Antibody recognition of an Aerococcaceae ferredoxin

The target was a ferredoxin from Aerococcaceae: MKFFVKTEKCIACGRCYLNYPDIFDSTDEGIAFVKETANEKDHTASRNVVYECPTRAIQMVEPDAQV

The starting antibody Fv, with its heavy chain (HC) and light chain (LC) each numbered sequentially, was: VH: QVQLVQSGAEVKKPGSSVKVSCKASGGNFRRDPISWVRQAPGQGLEWMGWIIPLLDMANYAQKFQGRVIITADESSNTAYMELNSLKSEDTAVYYCAKMLFYAGKKKRDNVIDALAIWGQGTMVTVSS VL: DIVLTQTPLSLPVSLGDQASISCRSSQSLLGRGGINYLHWYLQKPGQSPKLLIYKASDRASGVPDRFSGSGSGTDFTLKISRVEAEDLGVYFCSQTLQVFPYTFGAGTKLELK

All structures and outcomes described here are computed predictions, and none was measured in an experiment.

The first design combined HC R31G with HC R108I and left predicted binding about unchanged. HC R31 had only grazed target C10, I11 and I31, and glycine kept a faint contact with I11. HC R108 had rested against target L18, while isoleucine lay against G14, Y17 and L18, a surface suited to a nonpolar side chain. The broader contact brought no net gain, and the starting antibody remained the best design so far.

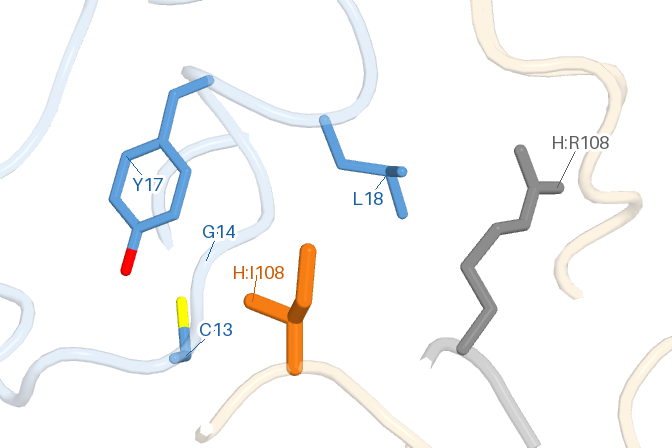
HC R108I beside target C13, G14, Y17 and L18, with the old side chain in gray, the new one in orange and target residues in blue. These views use one predicted model apiece and draw its polar contacts as dashes; the description keeps to bonds found in a majority of the models.

HC V111R with LC G33L was predicted to weaken binding. HC V111 had lightly touched target C13, and the backbone of LC G33 had formed a hydrogen bond with target N19. Both replacements added bulk, which may have crowded the interface, but the new complex could not be modelled reliably.

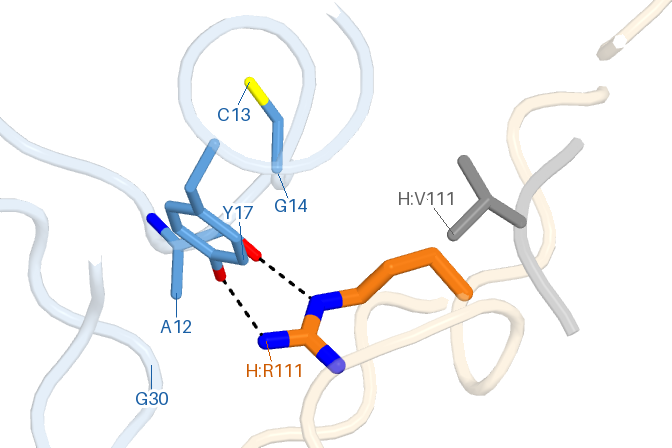
HC V111R with target A12, C13, G14, Y17 and G30.

Pairing HC R31K with LC G33R gave a poorer predicted binder. Lysine preserved the charge at a marginal contact, whereas arginine put a long side chain where glycine had approached target N19. The LC replacement was thus the likelier cause, although the placement of the antibody was too uncertain to show this.

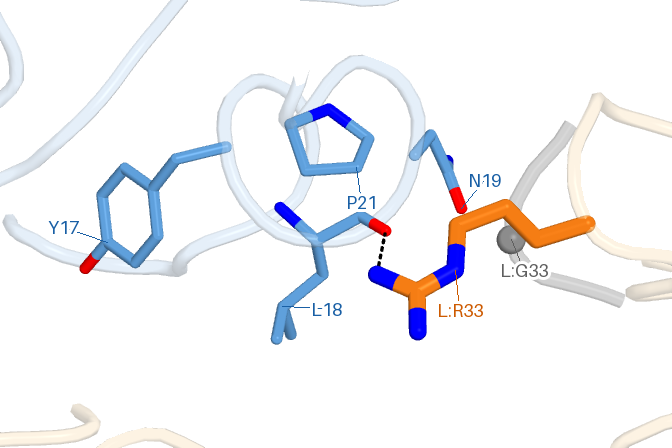
LC G33R with target Y17, L18, N19 and P21.

With HC R108L and LC G33R, the modelled interaction got weaker, again without a dependable structure. Leucine could in principle have maintained the contact of HC R108 with target L18. Since isoleucine had been tolerated there, suspicion fell mainly on the loss of LC G33.

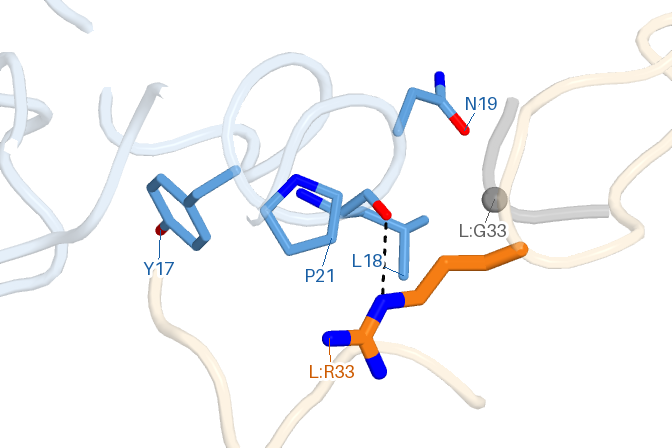
LC G33R, from the design with HC R108L, near target Y17, L18, N19 and P21.

HC P53A alone was predicted to strengthen binding and became the best design so far. Neither proline nor alanine made a lasting contact with the target, so direct contacts did not explain the gain. Removing the proline ring may have let CDR-H2 settle differently, affecting the nearby HC I52 and L55, which did touch the target.

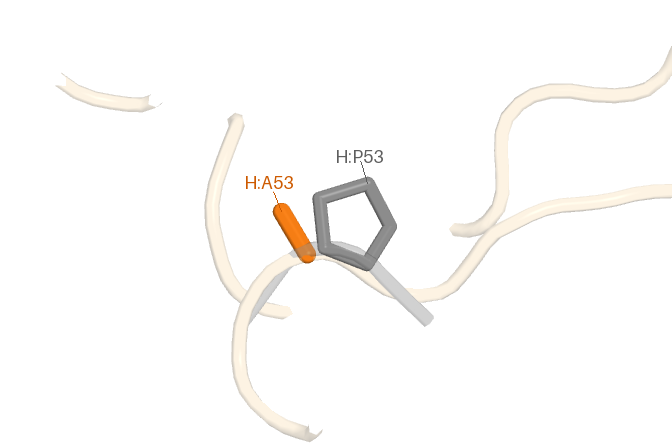
HC P53A, with no target residue close enough to be drawn.

LC G33E together with LC Y102L scored below the HC P53A design. Glutamate lay against target L18, a poor partner for a charged group, and the backbone hydrogen bond to target N19 disappeared. LC position 102 had no persistent contact with either side chain. Elsewhere the antibody gained contacts with target E52, P54 and R56, but HC R31 and P33 lost their hold on target I11.

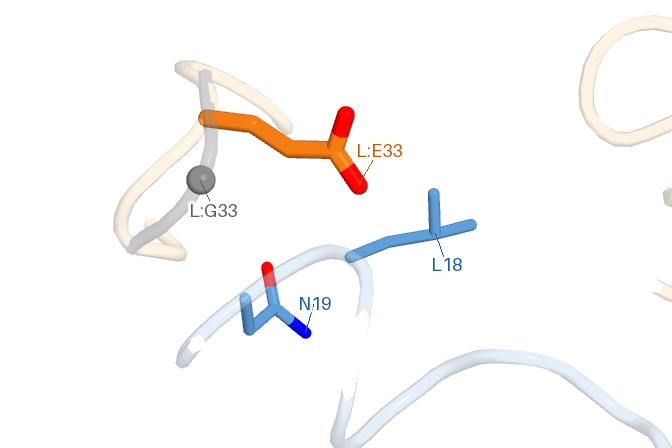
LC G33E beside target L18 and N19.

HC A103G made no appreciable difference to predicted binding and was not kept. Alanine had leaned on target Y17, while glycine only brushed target D28, E29 and G30. The methyl contact was apparently dispensable.

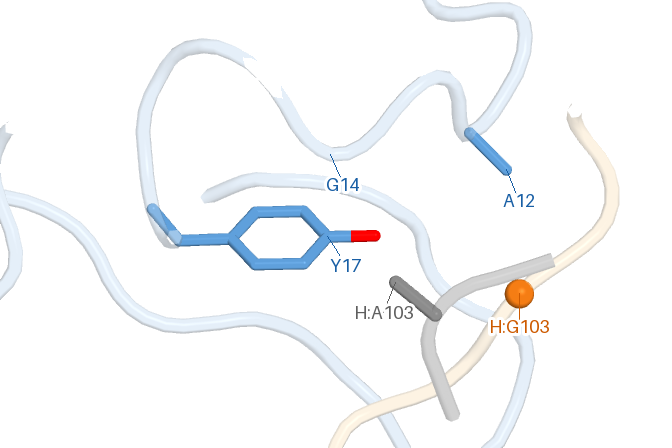
HC A103G with target A12, G14 and Y17.

The design carrying HC Y102F scored level with the best so far and was also set aside. Tyrosine had made glancing contacts with target A12 and E29, and phenylalanine made none consistently, suggesting that the hydroxyl contributed little in this arrangement.

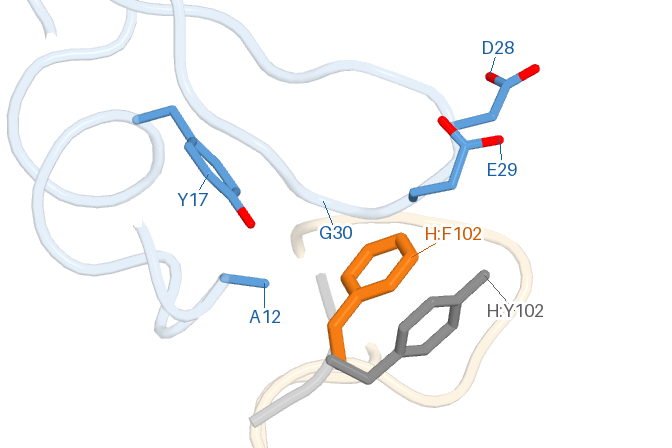
HC Y102F with target A12, Y17, D28, E29 and G30.

HC L55E and LC G33T together were predicted to weaken binding greatly. HC L55 had nestled against target K9 and T55, and LC G33 had bonded to target N19. No trustworthy structure emerged. Glutamate might have paired with the lysine, but it sacrificed a nonpolar surface, while threonine added a branch close to the backbone. Either could have been responsible.

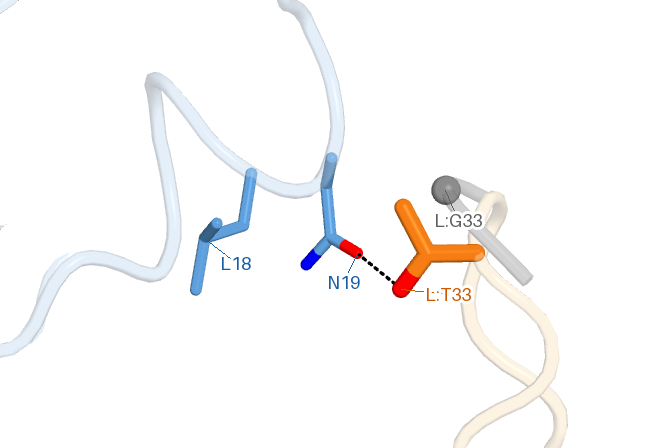
LC G33T near target L18 and N19.

LC R32P with LC A60F left the modelled interaction much as it was, and neither was carried forward. Proline retained the contacts of arginine with target N19 and Y20 but could not supply its hydrogen bond to target S46. LC position 60 stayed clear of the target. The bond to S46 therefore seemed expendable.

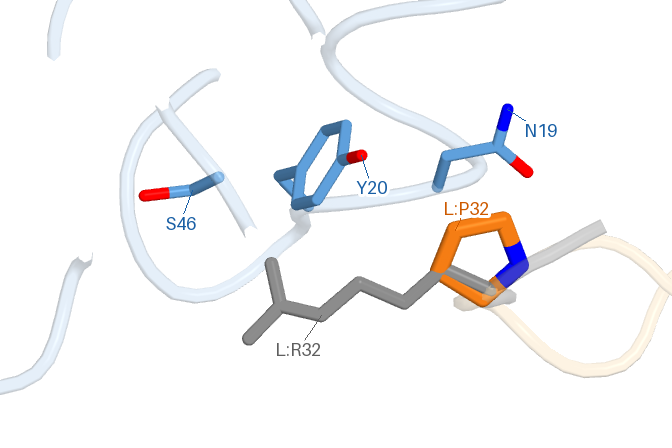
LC R32P beside target N19, Y20 and S46.

Combining HC M99L with LC L97S produced a better predicted binder, the new best design so far. HC position 99 had no stable target contact before or after. LC L97 had formed a backbone hydrogen bond with target R15, which serine only skimmed. The antibody shifted on the target, however: HC Y102 met target C13, LC Q98 met target E52, and LC Y102 formed a hydrogen bond with R15. HC P33 left target I11, and LC Y37 no longer lay against R15. The gain plausibly came from this repositioning and could not be assigned to either replacement alone.

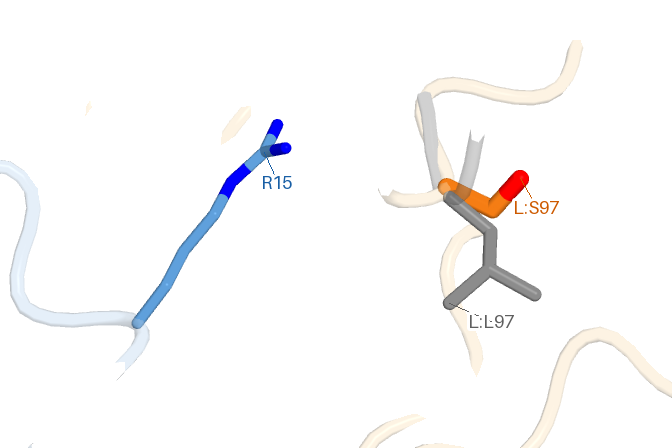
LC L97S beside target R15.

The modelled interaction got weaker with HC R108K and HC A116D. In the best design so far, HC R108 lay against target Y17, formed a salt bridge with target D25 and hydrogen bonded to target S26. Lysine kept the charge but contacted only target L18, perhaps because it lacked the several hydrogen bond donors of arginine. HC position 116 remained away from the target, though an indirect effect of its new charge was possible.

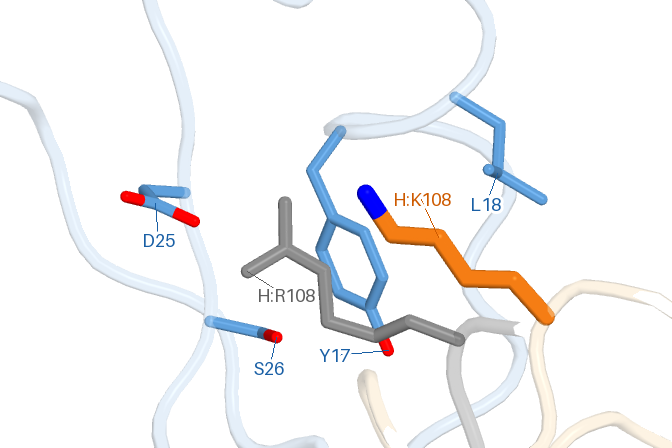
HC R108K with target Y17, L18, D25 and S26.

LC G33K, made on its own, was predicted to weaken binding. Lysine spread across target L18, N19 and P21, but the backbone hydrogen bond to N19 was lost. This isolated replacement suggested that the close approach or backbone freedom of glycine was worth more than added side-chain contact.

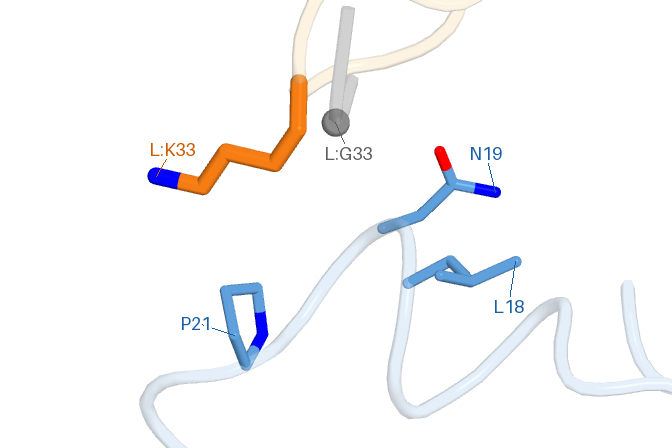
LC G33K beside target L18, N19 and P21.

HC L55W with HC R108S scored far below the best design so far. Tryptophan lay against target E8 and K9, giving up the contact that leucine had made with target T55. The short serine lost the contacts of arginine with target Y17, D25 and S26. Two separate patches were disturbed, and their shares of the decline could not be separated.

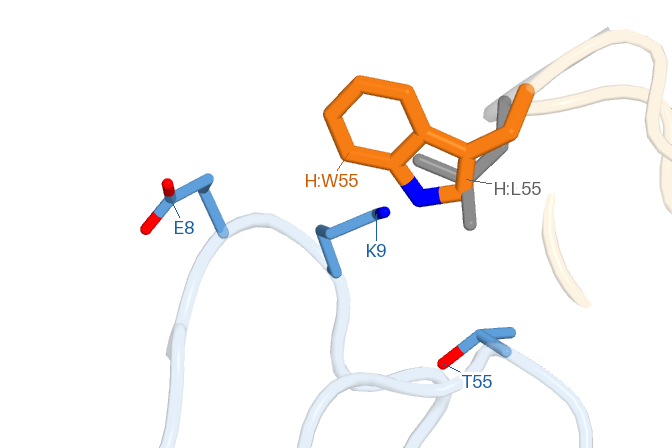
HC L55W with target E8, K9 and T55.

A much poorer predicted binder resulted from HC D113T and LC G33S. Neutral threonine could not maintain the salt bridge from HC D113 to target R15. Serine kept the backbone bond to target N19, added a second hydrogen bond there and touched target L18. Although HC P33 regained target I11, HC Y102 lost target C13, and the hydrogen bonds from LC Y37 to N19 and LC Y102 to R15 vanished. Losing the charge pair was a likely contributor, though serine may also have unsettled its neighbours.

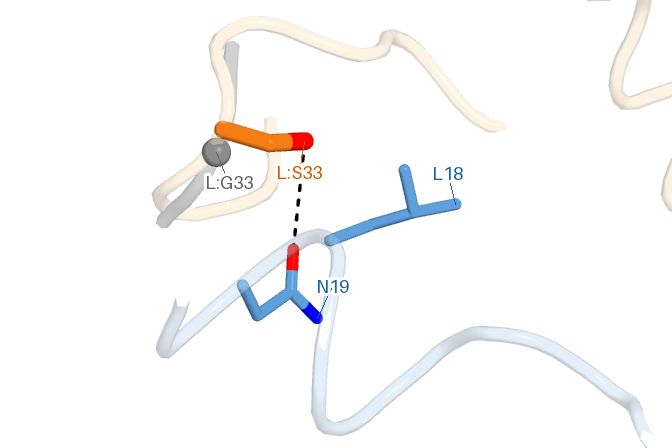
LC G33S beside target L18 and N19.

HC I52E by itself made the modelled interaction weaker. Isoleucine had sat against target I11, a match of two nonpolar side chains, whereas glutamate made only fleeting contact with target I11 and T55. The backbone hydrogen bond from LC T96 to target R15 was also lost, suggesting that the mismatch disturbed the fit across both chains.

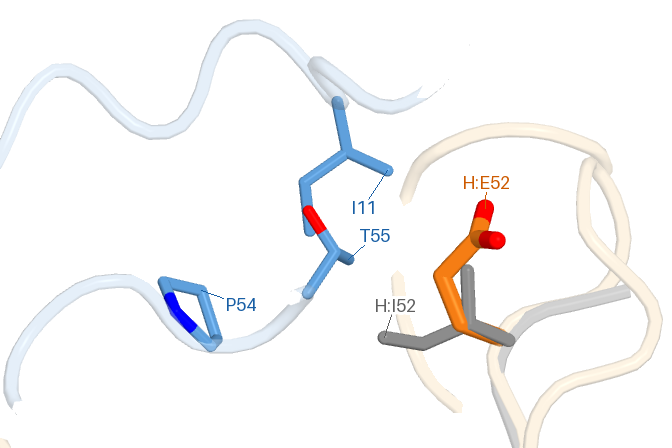
HC I52E with target I11, P54 and T55.

HC D113E with LC S97G scored below the best design so far. Glutamate preserved the salt bridge to target R15 and also lay against that residue, and glycine turned the slight contact of serine into a backbone hydrogen bond with it. Only the bond from LC Y102 to R15 was lost, so the contacts did not readily explain the decline. The longer acid or the more flexible loop may have carried a cost.

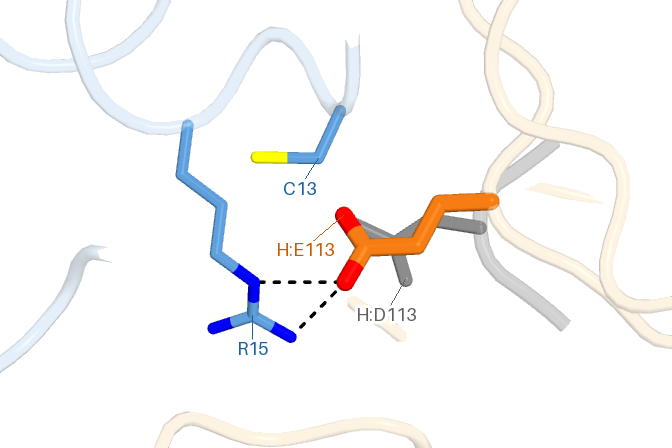
HC D113E beside target C13 and R15.

LC P101A with LC Y102L was predicted to strengthen binding, and both were kept. Neither new residue contacted the target steadily, and the hydrogen bond from tyrosine to target R15 was given up, as were the contacts of LC I35 with target L18 and LC Q98 with target E52. In exchange, HC I52 reached target P54, LC V99 lay against R15, and LC R32 formed a salt bridge with target D22. A reshaped CDR-L3 may have seated the antibody better. The earlier decline with LC Y102L might then have reflected its partner, LC G33E, although the backgrounds differed.

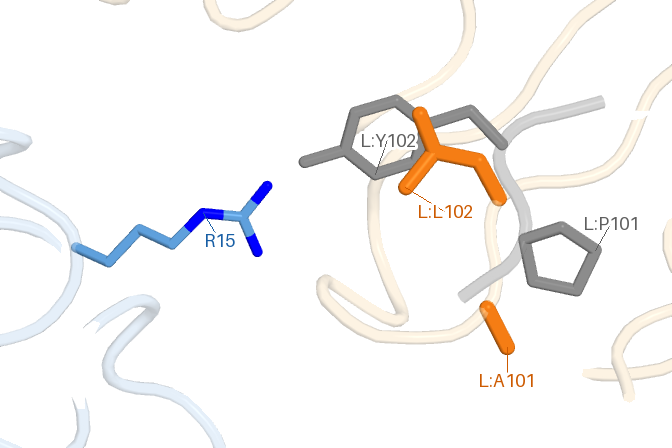
LC P101A and LC Y102L near target R15.

This last design was the best overall. It carried HC P53A and M99L and LC L97S, P101A and Y102L, and it scored far above the start, with moderate confidence in its modelled interface.

Its sequence was: VH: QVQLVQSGAEVKKPGSSVKVSCKASGGNFRRDPISWVRQAPGQGLEWMGWIIALLDMANYAQKFQGRVIITADESSNTAYMELNSLKSEDTAVYYCAKLLFYAGKKKRDNVIDALAIWGQGTMVTVSS VL: DIVLTQTPLSLPVSLGDQASISCRSSQSLLGRGGINYLHWYLQKPGQSPKLLIYKASDRASGVPDRFSGSGSGTDFTLKISRVEAEDLGVYFCSQTSQVFALTFGAGTKLELK

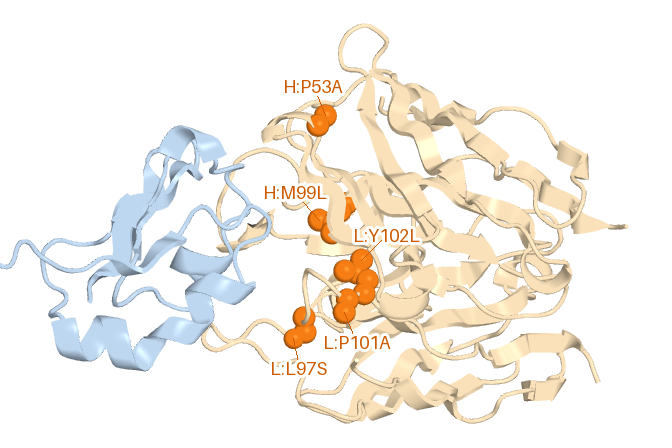
The final complex, with the target in pale blue, the antibody in pale orange and the side chains that differ from the start as orange spheres.

For this target, the predictions favored nonpolar side chains over target I11, C13, P54 and T55, supplied by HC I52, L55, M57 and F101 and LC V99 and F100. At target R15 they favored an acid, with aspartate the best supported at HC position 113, alongside backbone hydrogen bonds from LC T96 and S97. At target N19 they favored hydrogen bonds from LC Y37 and the backbone of LC G33. Every design that replaced this glycine scored lower, although only lysine was tried alone.

The predictions argued against an acid at HC position 52 and, less directly, against charge or extra bulk at HC position 55. Arginine remained the safest choice at HC position 108, though isoleucine was tolerated early on. The gains came from smaller or similarly sized residues that supported the contacting loops, including two proline-to-alanine replacements, while extra contacts alone were no guarantee of stronger predicted binding.